Reshaping a nanobody against a zinc finger protein

The target is zinc finger protein 40 from Cacopsylla melanoneura: MLILFSERINYTCVHCNALATNDIESVISHCKTCVRMPRENPYRSKFVCNQCTYATYTGALIKSHIFQHYGIKPFHCDVCKQDFTLKCNLNKHLREKHNFQTS

The starting binder is a nanobody: EVQLVESGGGLVRAGGSLRLSCAASLRTSSLRIIERGWFRQDPGKEREFVAAIRWSIGTTSYPDSVKGRFTISKDNARNAVYLQMNNLKPEDTAVYYCAVLAINLRSGELNVYWGQGTQVTVSS

In silico complex, binder last:
């Protein structure tokens, strides 16, 4: 917690200690290219998290994972402003609680 | 963009209390607050961390210099954070700044937003 208000508020990389950016697209590019990240299978470990060893093959999944490091639920309902950890939970919420078609 | 409005500063005798407030206005629905806090700065010195609260879970943190005397709290309905300062000492005299760490869900950008500061003066 204290570290979030330290001398620099940037996304960083625990693997190489050289990343400093506030831009998520630069972080995602780094997650794909950092040579210090563990990549057991290049296909399935295409993106490795800058803050842990989680790996995935899509930019969208790594982005959602990175937000969760900050306690941020990445999927939100525009109708009632509730947030969700998983896209499928948002979709279920929209069907069940808002029960509407295109208006 | 986040706009911060600080209030509650002033002059108080040693041993007294003050309560600072910081209201935040978010201009877009894509911003999410990660953490809020208070910092203070004496003229000619570096800015000093005073208190922080993790917005989602309410976990708090304080340096030893204020622990037990200062309490940070949140008000979700008013989108505000408070700093209750008790048993104030002359060395607590400073300009107090509130700060917000936020993430933009669309861009993924991390940004810190600062208030303009409020003066706290503790007389002996």
């Amino acid at each position: 917690m204290l570290i979030l208000f330290s001398e620099r508020i940037n996304y960083t990389c625990v693997h190489c200690n050289a990343l400093a950016t506030n831009d998520i697209e630069s972080v995602i590019s780094h997650c794909k290219t950092c040579v210090r990240m563990p990549r057991e299978n290049p296909y399935r470990s295409k993106f490795v998290c800058n803050q842990c060893t989680y790996a995935t093959y899509t930019g969208a999944l790594i982005k959602s994972h990175i937000f969760q490091h900050y306690g941020i639920k990445p999927f939100h309902c525009d109708v009632c402003k509730q947030d969700f950890t998983l896209k499928c939970n948002l979709n279920k919420h929209l069907r069940e609680k808002h029960n509407f078609q295109t208006s | 963009e986040v706009q911060l409005v600080e209030s509650g500063g002033g002059l108080v005798r040693a041993g007294g209390s003050l309560r600072l407030s910081c209201a935040a206005s978010l201009r877009t629905s894509s911003l999410r607050i990660i953490e809020r806090g208070w910092f203070r700065q004496d003229p000619g010195k570096e800015r000093e961390f005073v208190a922080a609260i993790r917005w989602s879970i309410g976990t708090t943190s304080y340096p030893d210099s204020v622990k037990g005397r200062f309490t940070i709290s949140k008000d979700n309905a008013r989108n505000a954070v408070y700093l209750q300062m008790n048993n104030l000492k002359p060395e607590d005299t400073a300009v107090y700044y509130c700060a917000v760490l936020a993430i933009n869900l669309r861009s993924g950008e991390l940004n810190v937003y600062w208030g303009q500061g409020t003066q706290v003066t503790v007389s002996s």

The site joins the target's N-terminal Leu2, Leu4, Ile9 and Tyr11 with Asn22, helical Lys63, Phe67 and Tyr70, loop residue Ile72 and strand residue Asp83. The nanobody meets it with its three binding loops, CDR1 to CDR3. Numbering is sequential along each chain and follows no antibody scheme. All structures and binding outcomes here are computed estimates, and none has been measured. Each round mutates the working design, the best nanobody so far.

1. What happens with Glu35Asn and Arg36Ile in CDR1, plus Leu110Val in CDR3? The modelled interaction gets much weaker, with no reliable pose. Binder Glu35 lay against target Leu4, while Arg36 had no lasting contact. Binder Leu110 rested on target Tyr11 and hydrogen-bonded to Asn22, backbone to backbone. Shorter side chains at 35 and 110 may fall short of their partners. The starting design stays.

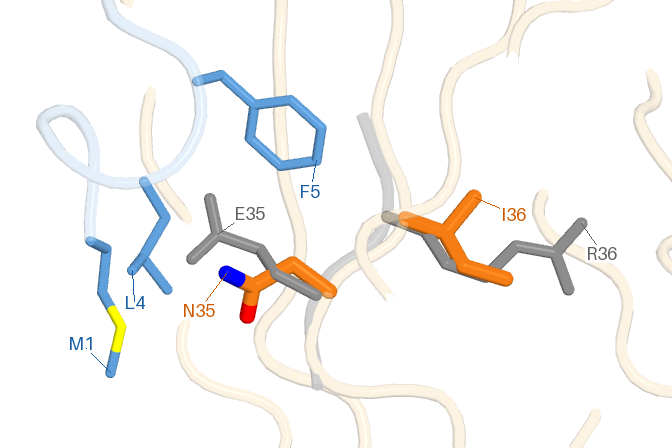
Glu35Asn and Arg36Ile laid onto the starting pose near target Leu4 and Phe5, with old side chains gray, new ones orange and target residues blue. Each close-up shows one of several predicted models, with close polar atoms joined by dashes; the text goes by what most predictions agree on, which may be fewer bonds.

2. How does Arg54Tyr in CDR2 fare with Asn104Thr and Leu110Thr in CDR3? The set is predicted to weaken binding greatly, leaving the placement uncertain, and is dropped. Binder Arg54 hydrogen-bonded to the backbone of target Tyr70, which a rigid tyrosine may be unable to do. Binder Asn104 only grazed target Phe67, and threonine at 110 offers target Tyr11 less hydrophobic surface.

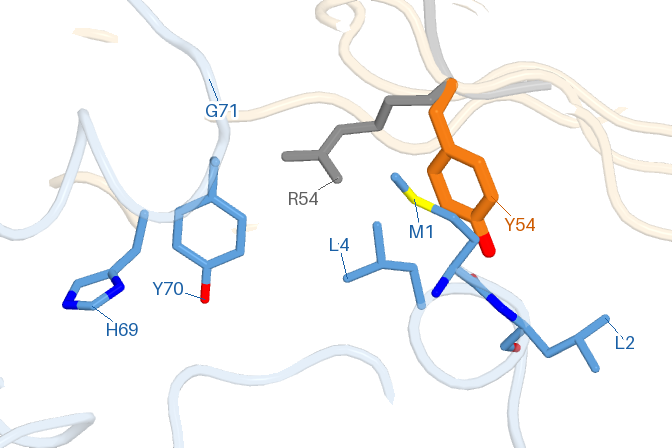
Arg54Tyr laid onto the starting pose near target His69, Tyr70 and Gly71.

3. What comes of Gly108Leu, Asn111His and Val112Ile, all in CDR3? The predicted effect is neutral. Binder Leu108 meets target Ile24, replacing glycine's backbone hydrogen bond to target Tyr11. Binder Ile112 keeps target Ile9 and adds Phe5, while His111 remains peripheral. The nanobody shifts, gaining target Pro74 but losing some CDR1 packing on target Leu4, Tyr70 and Ile72. Gains and losses seem to cancel, and the starting design remains.

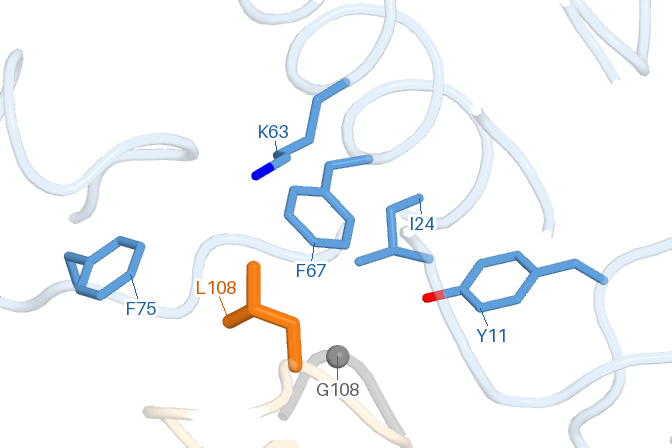
Gly108Leu near target Tyr11, Ile24 and Phe67.

4. Suppose Glu35Ile in CDR1 joins Leu105Tyr and Gly108Met in CDR3: what follows? The predicted effect is strongly negative, no dependable pose emerges, and none is kept. Binder Glu35 contacted target Leu4, Leu105 leaned on target Phe67, and the Gly108 backbone bonded to target Tyr11. Two larger side chains may crowd CDR3, though the mutation at 35 could equally be responsible.

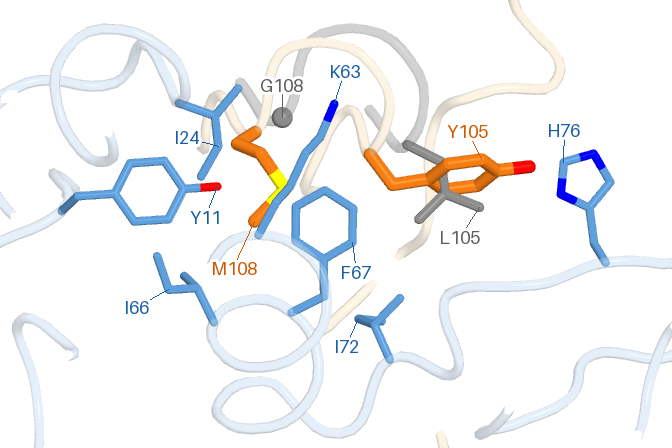
Gly108Met and Leu105Tyr laid onto the starting pose near target Tyr11, Ile24 and Phe67.

5. What do Arg36Ile in CDR1 and Ile103Thr and Val112Ala in CDR3 do together? They are predicted to be very harmful, and the complex cannot be modelled with confidence. Binder Ile103 covered target Phe67 and Ile72, and Val112 covered target Ile9. Threonine and alanine probably leave too little hydrocarbon on those patches, while Arg36 had no regular partner to lose. All three are discarded.

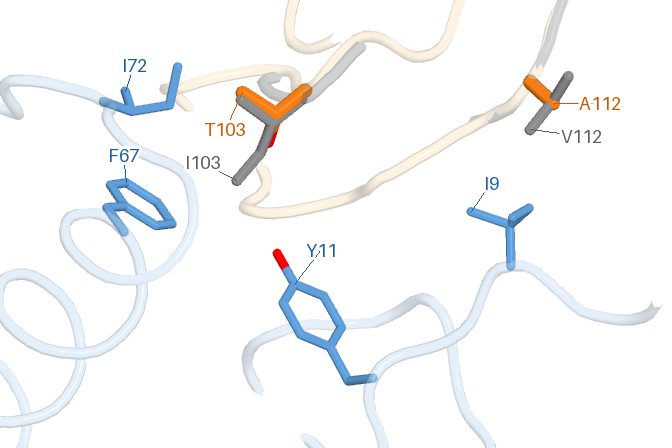
Ile103Thr and Val112Ala laid onto the starting pose near target Ile9, Phe67 and Ile72.

6. How does CDR3 take Leu101Pro, Leu105Met and Ser107His? The modelled interaction gets far weaker, with no trustworthy pose, so the working design is unchanged. Binder Leu101 spanned target Leu4 and Ile9, Leu105 met target Phe67, and Ser107 brushed target Ile24. Proline reaches less far than leucine and restricts the backbone, making it a plausible but unproven cause.

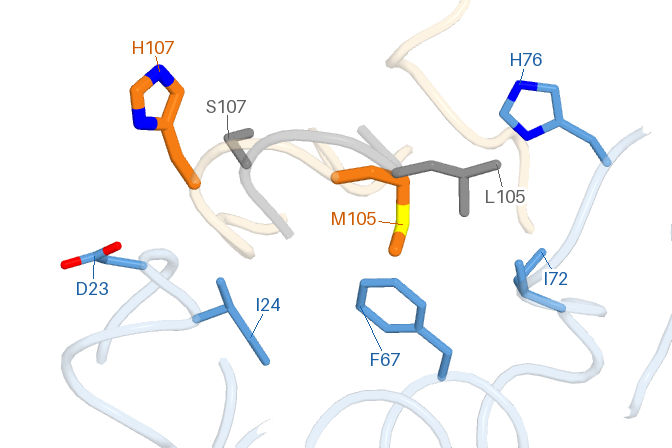
Leu105Met and Ser107His laid onto the starting pose near target Ile24 and Phe67.

7. What about the CDR3 neighbours Ser107Ile and Gly108Gln? The pair is predicted to weaken binding sharply, gives no clear placement, and is set aside. The small binder residues sat by target Ile24 and Tyr11, respectively. Since leucine at 108 was accommodated in round 3, size there is unlikely to be the whole story. Glutamine's polarity or the branching at 107 may matter.

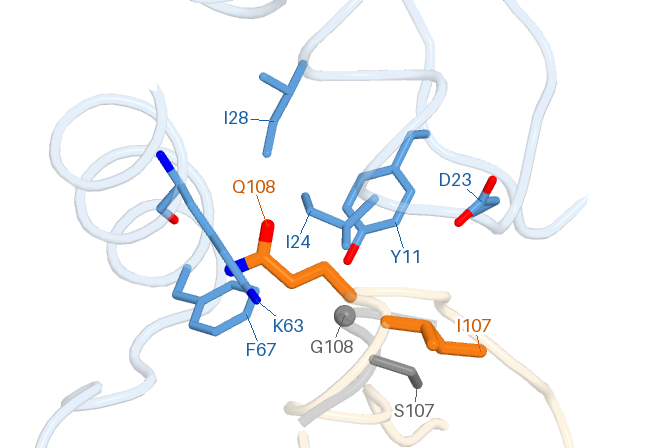
Gly108Gln and Ser107Ile laid onto the starting pose near target Tyr11, Asp23 and Ile24.

8. Where do Leu101Val and Gly108Val in CDR3 lead? The predicted effect is heavily negative, with the pose unresolved, and neither is retained. Valine may be too short to bridge target Leu4 and Ile9 as binder Leu101 did. It also branches next to the backbone, which could strain the loop where Gly108 bonded to target Tyr11.

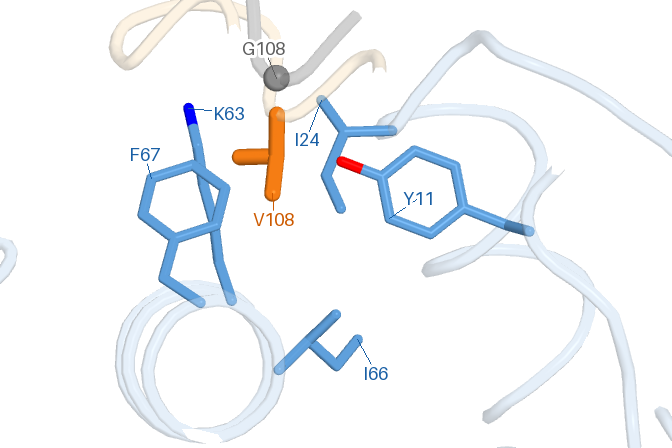
Gly108Val laid onto the starting pose near target Tyr11 and Ile24.

9. What results from Thr59Ile in CDR2 with Gly108Leu in CDR3? The pair is predicted to strengthen binding and becomes the working design. Binder Ile59 reaches target Ile3, where threonine had no stable contact. Binder Leu108 trades the Tyr11 hydrogen bond for packing against target Ile24 and Pro74. As the nanobody shifts, its Arg32 moves from target Ile72 to Pro74 and its Glu35 bonds to the target Phe5 backbone. Burying more hydrophobic surface probably helps, though neither mutation is tested alone.

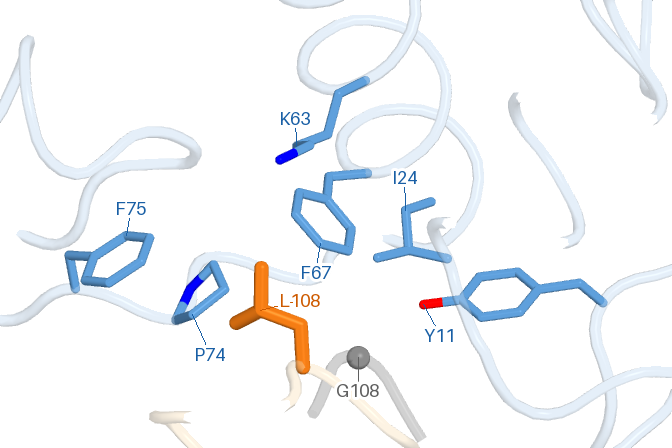
Gly108Leu near target Ile24, Pro74 and Phe75.

10. How do Ala99Leu, Ile103Thr and Asn111Phe in CDR3 play out? They are predicted to be severely harmful, leave no credible pose, and are dropped. Binder Ala99 sat against target Phe5, Ile103 against target Phe67 and Pro74, and Asn111 hydrogen-bonded to target Asn22. Phenylalanine's side chain cannot make that bond, and leucine may crowd position 99. Ile103Thr recurs from round 5, suggesting that this position needs hydrophobic bulk.

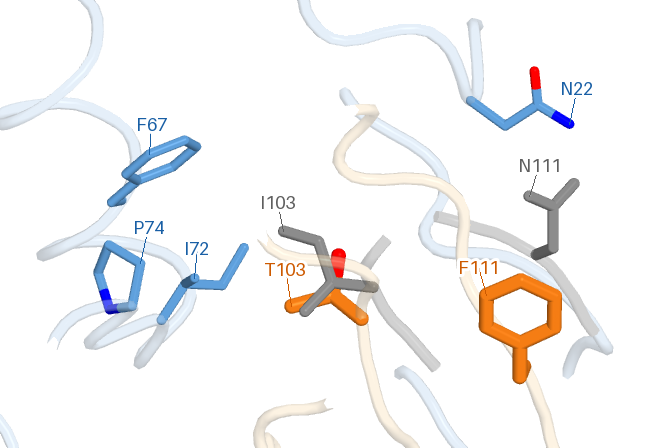
Ile103Thr and Asn111Phe near target Asn22, Phe67 and Pro74.

11. What is the effect of Ser61Phe in CDR2 with Leu110Val in CDR3? The modelled interaction gets much weaker and the placement becomes doubtful, so neither stays. Binder Ser61 touched target Ile3, where a ring may not fit. Binder Leu110 lay against target Tyr11 and Ile72 while its backbone bonded to Asn22. Valine has the same backbone groups, so any harm from it more likely reflects side-chain shape.

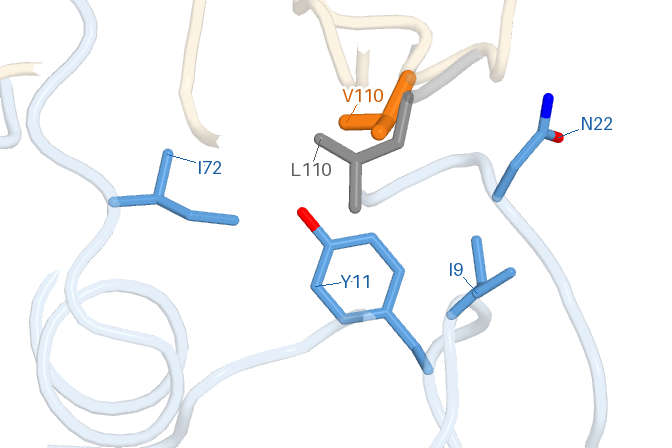
Leu110Val laid onto the working design's pose near target Tyr11, Asn22 and Ile72.

12. What follows from Ser30Asn in CDR1 with Leu105Thr and Glu109Lys in CDR3? The predicted effect is positive, and all three enter the working design. Binder Glu109 held a negative charge beside target Asp23. Lysine keeps the contact and presumably relieves the repulsion. Binder Thr105 only skims target Pro74, where leucine had packed, while Leu108 gains target Phe75. Position 30 has no consistent contact before or after.

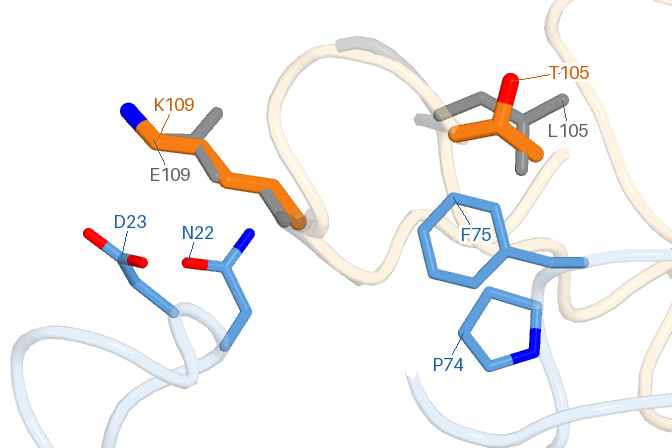
Glu109Lys and Leu105Thr near target Asp23, Pro74 and Phe75.

13. What do Arg36Met in CDR1, Ile57Asp in CDR2 and Asn111Tyr in CDR3 bring? The modelled interaction gets stronger, and the set is carried forward. Binder position 36 swaps a glancing contact with target Phe5 for one with Leu4, Asp57 gives up isoleucine's packing on target Met1, and Tyr111 remains marginal at target Asn22. These contacts do not explain the gain. It may be indirect: binder Ala52 now meets target Leu4, and Arg54 gains target Leu2 and bonds to the His69 backbone in place of Tyr70 and Gly71.

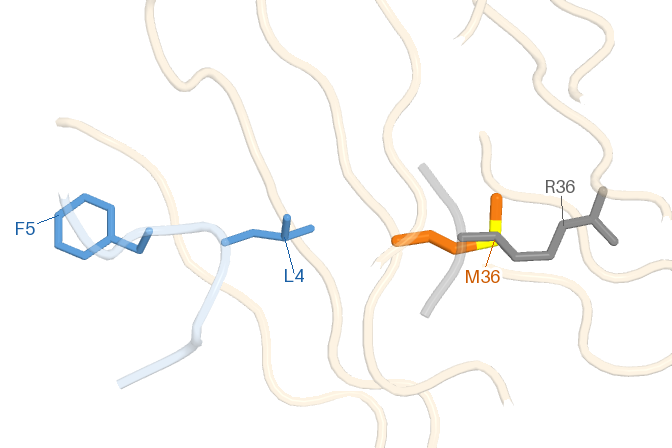
Arg36Met near target Leu4 and Phe5.

14. How do Leu101Phe and Tyr111Pro in CDR3 turn out? They are predicted to weaken binding drastically, with no reliable pose, and are discarded. Binder Leu101 nestled against target Ile3 and Leu4, where a flat ring may fit poorly. Binder Tyr111 hardly touched target Asn22, but proline could distort the neighbouring Leu110 backbone that bonds to it.

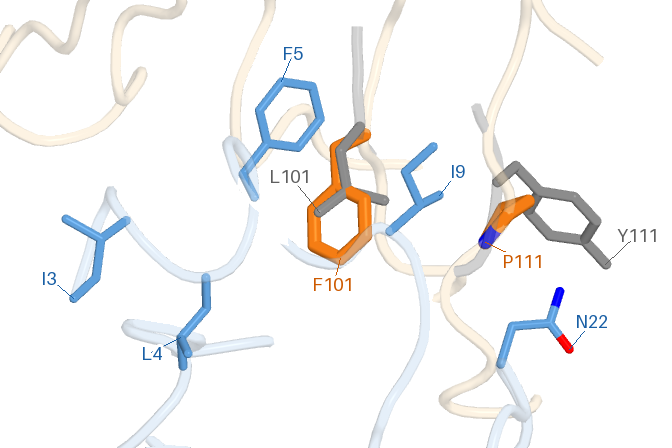
Leu101Phe and Tyr111Pro near target Ile3, Leu4 and Asn22.

15. What happens with Arg32Asp, Arg54Gly and Ala99Val, one in each CDR? The predicted effect is strongly negative, the pose is uncertain, and the working design stands. Binder Arg32 formed a salt bridge with target Asp83, bonded to the Lys73 backbone and lay on Pro74. Aspartate would likely repel Asp83. Glycine removes the side chain that binder Arg54 laid along target Leu2, Tyr70 and Gly71, while Ala99 only brushed target Leu4.

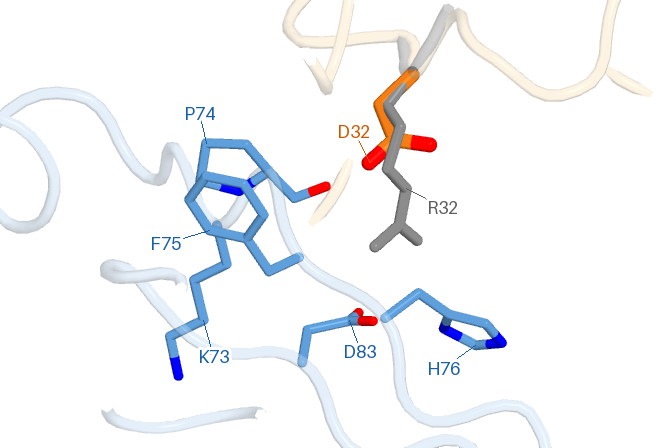
Arg32Asp laid onto the working design's pose near target Lys73, Pro74 and Asp83.

16. What comes of Lys109Arg and Val112Ile in CDR3? The pair is predicted to be harmful and is not kept. Binder Arg109 adds a salt bridge to the existing contact with target Asp23, and Ile112 reaches target Leu4 as well as Ile9. Elsewhere, the binder gains target Glu7, but its Arg32 loses the bond to target Lys73 and its Trp114 leaves target Ile9. Those losses may outweigh the new contacts.

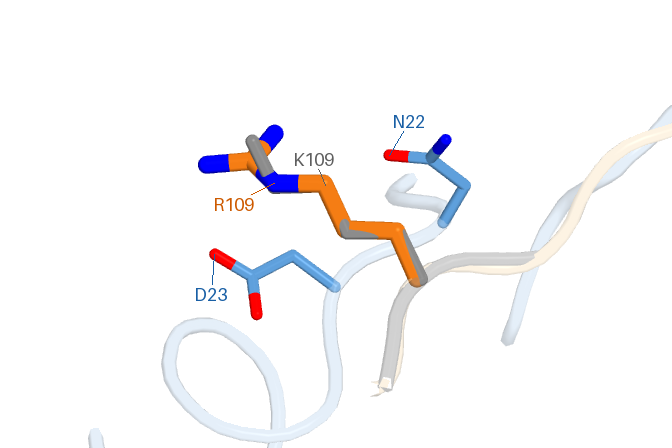
Lys109Arg near target Asn22 and Asp23.

17. How does Gly37Asn in CDR1 fare with Leu101Ile and Leu108Gly in CDR3? The modelled interaction gets far weaker, and none is adopted. Binder Asn37 only grazes the target, as glycine did, and Ile101 keeps target Leu4 but exchanges Ile3 for Ile9. Binder Gly108 makes a backbone hydrogen bond to target Ile24 but gives up leucine's packing on Ile24, Pro74 and Phe75. That lost cover is a plausible cause, though binder Arg54 also loses its bond to target His69.

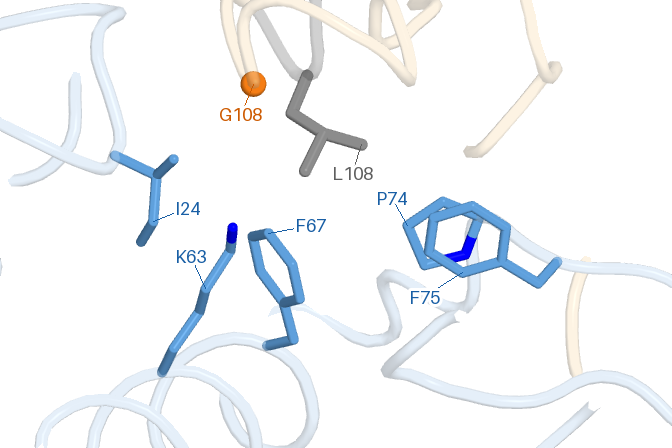
Leu108Gly near target Ile24, Pro74 and Phe75.

The best design overall comes from round 13 and carries Ser30Asn, Arg36Met, Ile57Asp, Thr59Ile, Leu105Thr, Gly108Leu, Glu109Lys and Asn111Tyr. Its interface is modelled with confidence, and it is predicted to bind much more strongly than the start: EVQLVESGGGLVRAGGSLRLSCAASLRTSNLRIIEMGWFRQDPGKEREFVAAIRWSDGITSYPDSVKGRFTISKDNARNAVYLQMNNLKPEDTAVYYCAVLAINTRSLKLYVYWGQGTQVTVSS

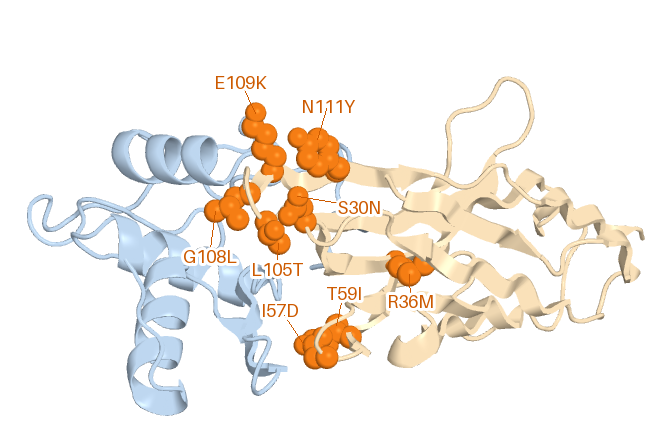
The whole final complex, with the target pale blue, the binder pale orange and side chains that differ from the start as orange spheres.

What does this target want from a binder? With mutations always tested in groups, each preference is an inference. The predictions favor well-fitted aliphatic side chains in CDR3: binder Leu101 on target Ile3 and Leu4, Ile103 on Phe67 and Ile72, Leu108 on Ile24, Pro74 and Phe75, Leu110 on Tyr11, and Val112 on Ile9. Binder framework residues Phe39, Phe49 and Trp114 extend this hydrophobic cover over the target's N-terminal stretch.

Around that core, the predictions favor binder Arg32 opposite target Asp83, Arg54 by the His69 backbone, and Glu35 by the Ile3 and Leu4 backbone, with Leu110 bonded to target Asn22. Lysine at binder position 109 appears to suit target Asp23. They disfavor acidic residues facing either target aspartate, proline at binder positions 101 or 111, threonine at 103, and replacing the leucines at 101, 108 or 110, even with other hydrophobic residues.